# Nanobody design review: an Arcobacteraceae DUF4878 lipoprotein

The target is a DUF4878 domain-containing lipoprotein from Arcobacteraceae. The site is a mostly helical surface with an adjoining loop, where hydrophobic side chains lie among charged ones.

Target sequence: MKTTIKVSILALSSAILFTACGGESPKDATEKFYNSLKNGDVATFKKYSTDSTQRLMGLTFTMGCFDKDLKQENELSACMKTIFKDLNSFKVVDVKENSKVNATVIVEEKTKDNVKNNILELEKLEDQWKVSINK

Starting nanobody: QVQLVQSGGGLVQAGGSLRLSCAASVRLSDLPLMGWYRQAPGKQRELVADILIDGRTKYADSGKGRFTISRDNAKNTVYLQMNRLKPEDTAVYYCHAPGFLDLWDDAWGQGTQVTVSS

Numbering is sequential along each chain, with no antibody scheme applied. Initially, the nanobody's CDR1 and CDR2 cover target L59, T62, M63 and F66, while CDR3 reaches from target Q54 and R55 across to K46, L70, K71 and L76. Every structure, gain, loss and neutral result here is computed rather than measured. Each round modifies the parent sequence, meaning the best design so far.

## 1. L103Y

With L103Y in CDR3, predicted affinity decreases. Leucine rests against target Q54, whereas the tyrosine variant cannot be placed reliably. The larger, stiffer ring may fit poorly there. The change is dropped.

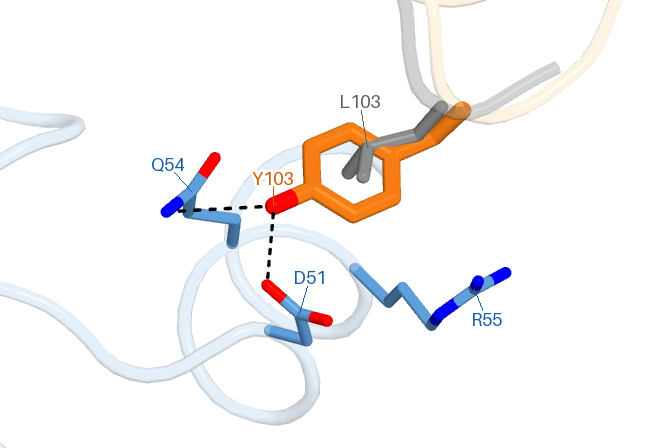
L103Y beside target D51, Q54 and R55, with the old side chain gray, the new one orange and target residues blue. Dashes in these pictures mark polar contacts in a single prediction; a bond that most other predictions lack is treated as absent in the text.

## 2. D50A and L101G

Pairing D50A in CDR2 with L101G in CDR3 makes the modelled interaction much weaker. D50 only grazes target F66, but L101 contacts target K46 and L76 and hydrogen bonds through its backbone to L70 and K71. Glycine removes that side chain and may loosen the loop, a plausible but untested reason why no dependable binding mode remains. Neither change is kept.

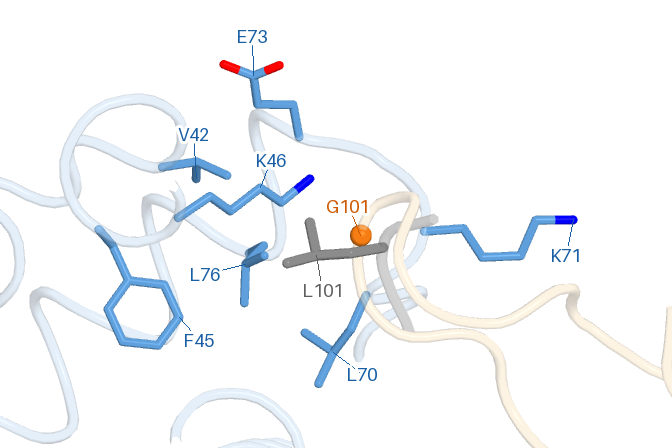
L101G among target K46, L70, K71 and L76.

## 3. D50L

The CDR2 variant D50L is predicted to bind more tightly and becomes the parent sequence. Where aspartate skimmed target F66, leucine lies against target M63, and the nanobody shifts. Framework Y37 now hydrogen bonds to the backbone of target F66, framework L47 meets the same residue, and binder K58 bonds to the backbone of target M63. In exchange, binder P32 leaves target T62, and binder L33 and L52 leave F66. Replacing a charge beside this hydrophobic patch probably permits better seating.

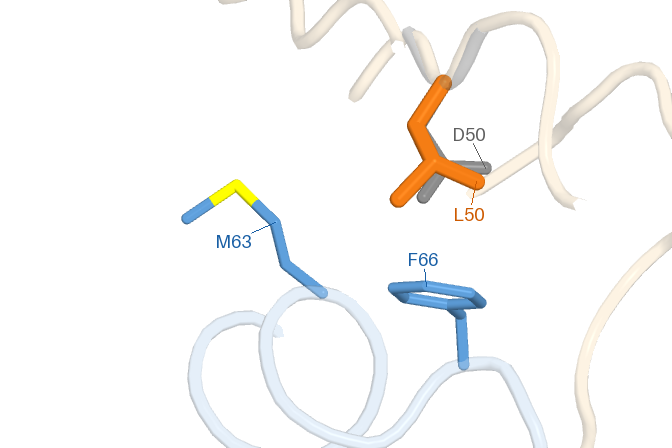
D50L near target M63 and F66, with the old binder overlaid on the new pose.

## 4. G99A and F100Y

Predicted affinity falls sharply with G99A and F100Y in CDR3, and both are discarded. G99 lightly brushes target T62, L70 and K71, while F100 nestles among target G58, F61, T62, L70 and L76. The variant has no trustworthy placement. A hydroxyl may be unwelcome in this largely nonpolar pocket, or the loop may need glycine's flexibility.

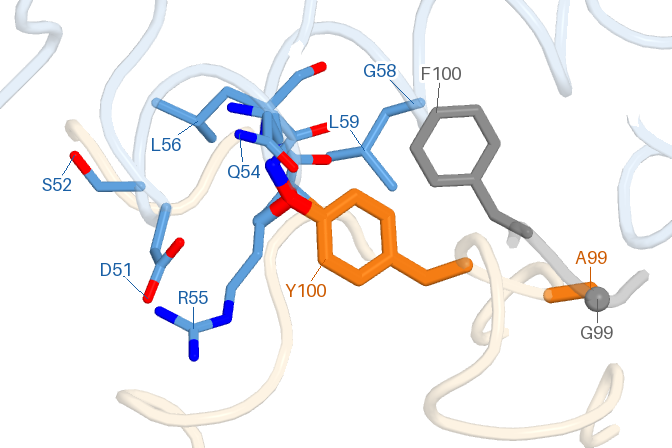
F100Y and G99A with target Q54, R55, G58 and L59.

## 5. L33V and L52I

The modelled interaction gets stronger with L33V in CDR1 and L52I in CDR2, so both enter the parent sequence. V33 still meets target T62, and I52 still meets target L59 and M63, while binder K58 loses its packing against M63. These β-branched side chains may fit more snugly, but the contacts neither explain the gain nor assign it to either change.

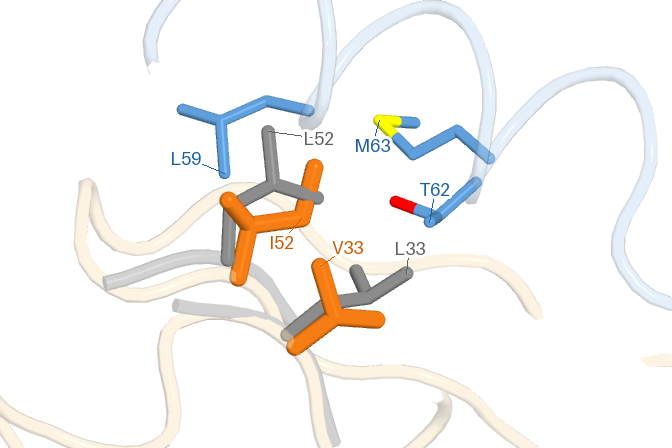
L52I and L33V beside target L59, T62 and M63.

## 6. F100I and L101E

Carrying F100I and L101E in CDR3, the nanobody is predicted to bind far more weakly. The original pair covers target G58, F61, L70, L76 and K46, and the variant finds no convincing position. Isoleucine lacks the ring's broad surface, and glutamate brings charge near target L76; either could outweigh any attraction to the nearby lysines. The parent sequence stands.

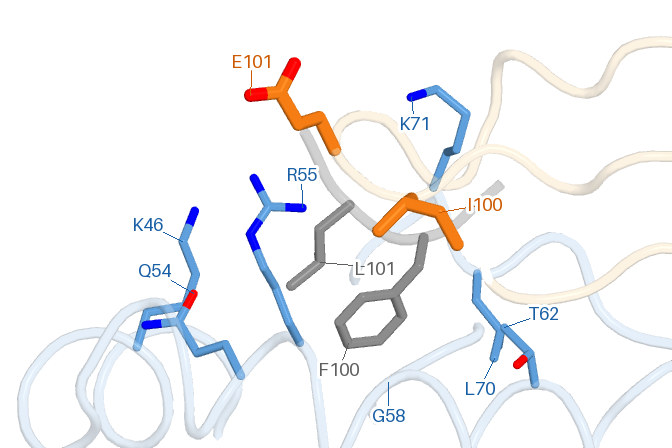
F100I and L101E overlaid on the earlier pose, near target K46, G58, L70 and K71.

## 7. G99L and F100L

G99L with F100L, both in CDR3, greatly decreases predicted affinity and is rejected. No reliable complex emerges. A leucine at 99 could crowd target T62, L70 and K71, which glycine just reaches, while one at 100 gives up the aromatic contact with target F61.

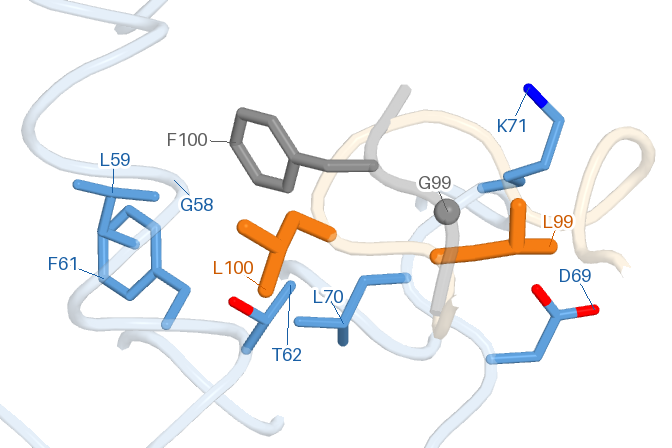
F100L and G99L overlaid on the earlier pose, near target F61, T62, L70 and K71.

## 8. K58M and W104D

K58M in CDR2 and W104D in CDR3 together leave the modelled interaction much weaker. M58 retains target F66 and adds packing against M63. D104 trades tryptophan's coverage of target R55, G58 and L59 for a salt bridge to R55 and a backbone hydrogen bond to K71. Binder D102 also pairs with target K46, and binder F100 reaches target Q54. The new contacts may fail to repay the lost aromatic surface, although K58M could share the blame. Neither change is retained.

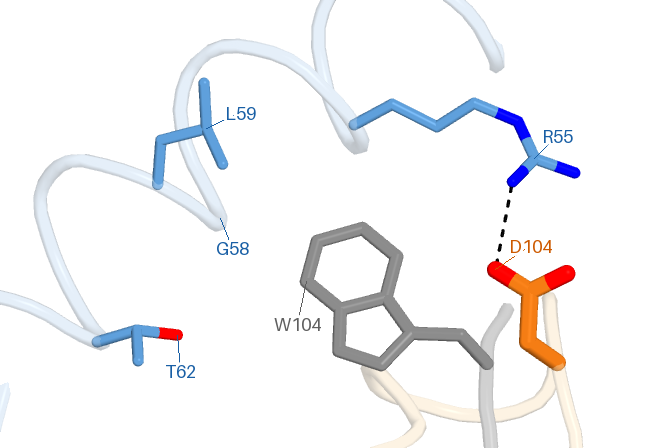
W104D beside target R55, G58, L59 and T62.

## 9. P32L and G99D

A large drop in predicted affinity follows P32L in CDR1 with G99D in CDR3, leaving the parent sequence in place. Proline touches target L59, and glycine sits close to target T62, L70 and K71. The variant's placement is uncertain. Both changes replace residues with unusual backbone preferences, so either loop could be distorted.

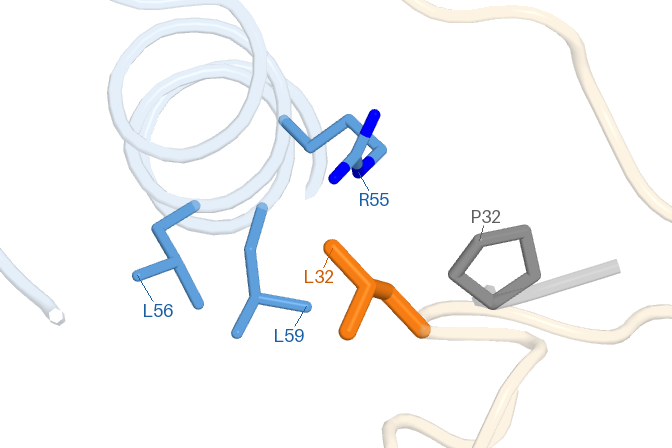
P32L near target R55, L56 and L59.

## 10. D54G and D105R

Predicted affinity increases with D54G in CDR2 and D105R in CDR3, and this variant becomes the parent sequence. Neither new residue holds a steady target contact; previously, D54 had none and D105 only skimmed target K71. Elsewhere, binder K58, W104 and D106 gain contact with target M63, T62 and K71 respectively, while binder L101 loses its backbone bond to K71. The benefit appears indirect, perhaps through loop shape or reduced repulsion within the acidic CDR3.

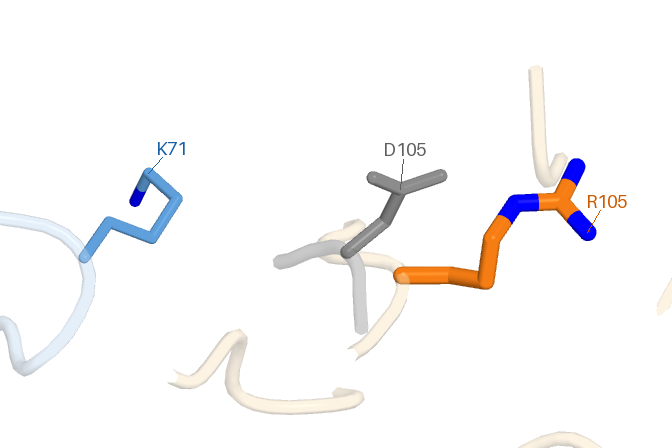
D105R with target K71.

## 11. I52V and F100L

The variant combining I52V in CDR2 and F100L in CDR3 is predicted to bind more weakly and is set aside. V52 preserves contact with target L59 and M63. L100 keeps target G58, L70 and L76 but misses F61. Binder W104 also loses target T62, while binder L101 gains target E73. An underfilled pocket at 100 is a plausible cause, though valine's smaller size may contribute.

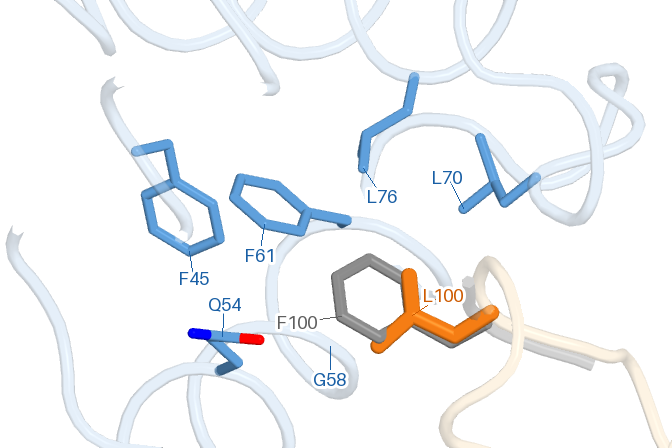
F100L among target G58, F61, L70 and L76.

## 12. I52Q

I52Q in CDR2 leaves predicted affinity about level. Glutamine keeps target L59 but releases M63. Neighbours may compensate, as binder V33, L50 and I53 pick up target M63, F66 and L59 respectively. The parent sequence retains isoleucine.

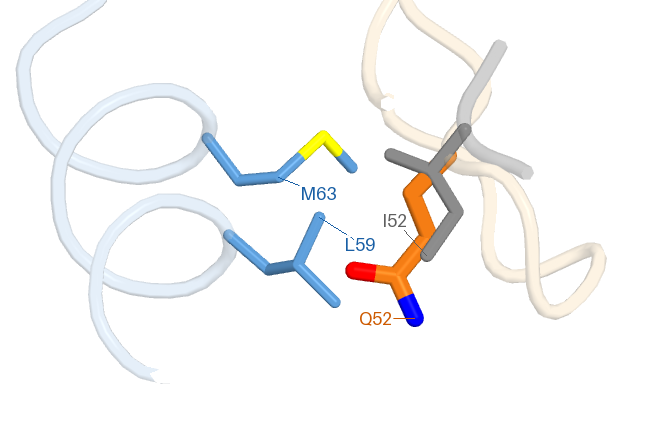
I52Q beside target L59 and M63.

## 13. K58S and L101Y

With K58S in CDR2 and L101Y in CDR3, the modelled interaction weakens greatly. The variant lacks a credible binding mode. Serine is probably too short to reproduce lysine's contacts with target M63 and F66, including the bond to the M63 backbone. Tyrosine may overfill leucine's space by target K46 and L76, disturbing the backbone bond to L70. Both changes are dropped.

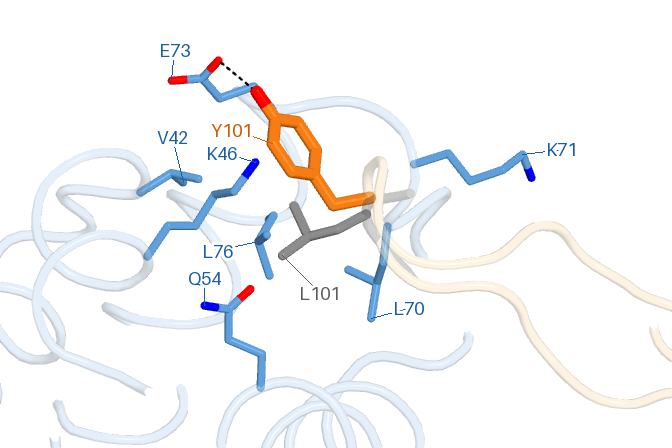
L101Y among target K46, L70, K71 and L76.

## 14. P32L

On its own, P32L in CDR1 sharply decreases predicted affinity and is not kept. Proline now only brushes target L59, whereas leucine leans on target R55. So slight an original contact suggests that proline matters for loop shape. This change might also have sufficed for the loss in round 9.

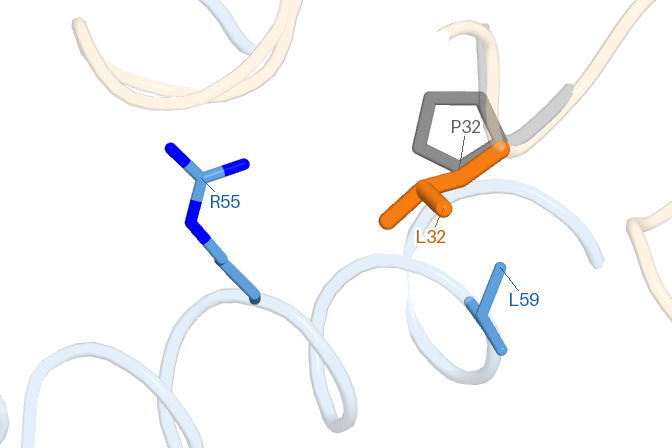
P32L beside target R55 and L59.

## 15. P32I and I52E

P32I in CDR1 plus I52E in CDR2 gives a weaker modelled interaction, so the parent sequence stays. I32 makes fuller contact with target L59, E52 still meets L59 and M63, and binder V33 gains M63. These contacts do not explain the decline. Losing proline's rigidity or placing a charge against hydrophobic residues could each be costly.

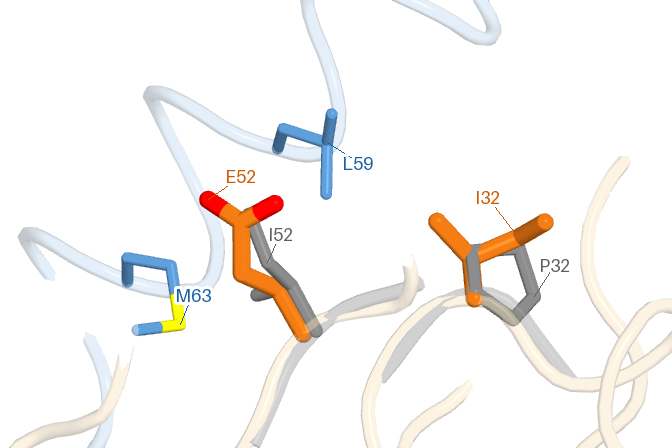
I52E and P32I near target L59 and M63.

## 16. L103K

The CDR3 variant L103K is predicted to bind about as tightly as the parent sequence and is not adopted. Lysine keeps leucine's contacts with target Q54 and R55, adding hydrogen bonds to them and a salt bridge to target D51. Binder K58 loses packing against target M63. The cost of stripping water from these polar groups may cancel the new bonds.

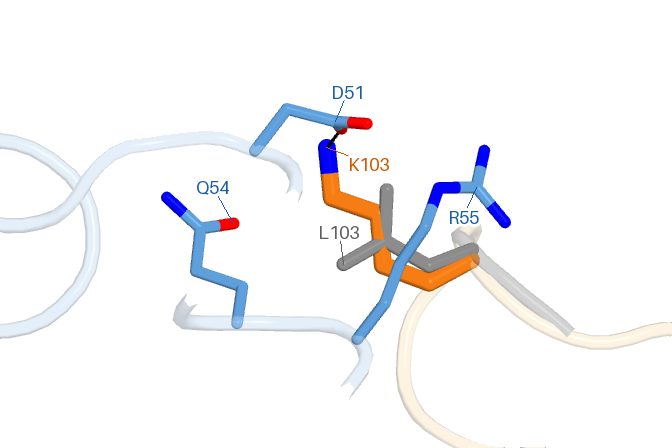
L103K beside target D51, Q54 and R55.

## 17. T57R

Predicted affinity is essentially unchanged by T57R in CDR2. Both threonine and arginine make only glancing contact with target M63, suggesting a peripheral position. Threonine stays.

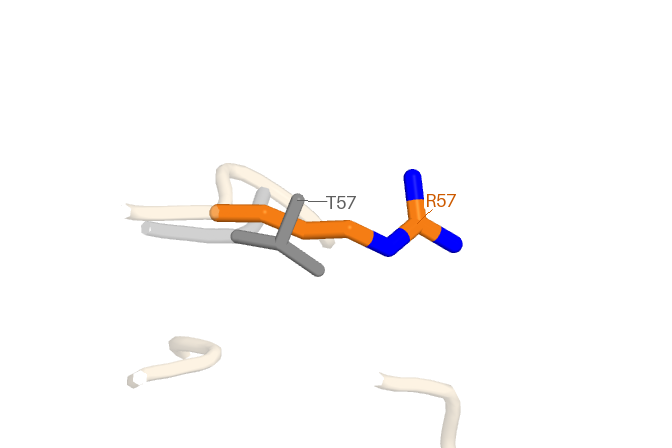
T57R, with no target residue close enough to be drawn.

## What the predictions favor

The best design is the one from round 10, carrying L33V, D50L, L52I, D54G and D105R. It is predicted to bind far more tightly than the starting nanobody, with a confidently modelled interface.

Final sequence: QVQLVQSGGGLVQAGGSLRLSCAASVRLSDLPVMGWYRQAPGKQRELVALIIIGGRTKYADSGKGRFTISRDNAKNTVYLQMNRLKPEDTAVYYCHAPGFLDLWRDAWGQGTQVTVSS

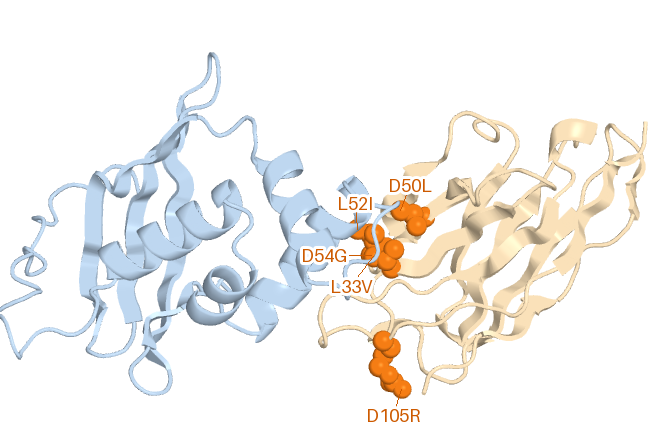
The final complex, with the target pale blue, the binder pale orange and side chains that differ from the start as orange spheres.

Over target L59, T62, M63 and F66, the predictions favor aliphatic side chains: binder V33, L47, I52 and especially L50, whose benefit is seen in isolation. Binder Y37 and K58 add hydrogen bonds to the target backbone.

In CDR3, they favor phenylalanine at 100 against target F61, L70 and L76, and leucine at 101 beside target K46 and L76, with its backbone bonded to L70. Binder W104 covers target G58, L59 and T62, and binder D106 forms a salt bridge with target K71.

The predictions argue against replacing binder P32 and, on evidence from paired changes only, against enlarging G99, altering K58, F100 or L101, or trading W104 for a charge. Glutamine at 52, arginine at 57 and lysine at 103 are tolerated without gain. Overall, they favor well-fitted hydrophobic contact and preserved loop shape over extra salt bridges.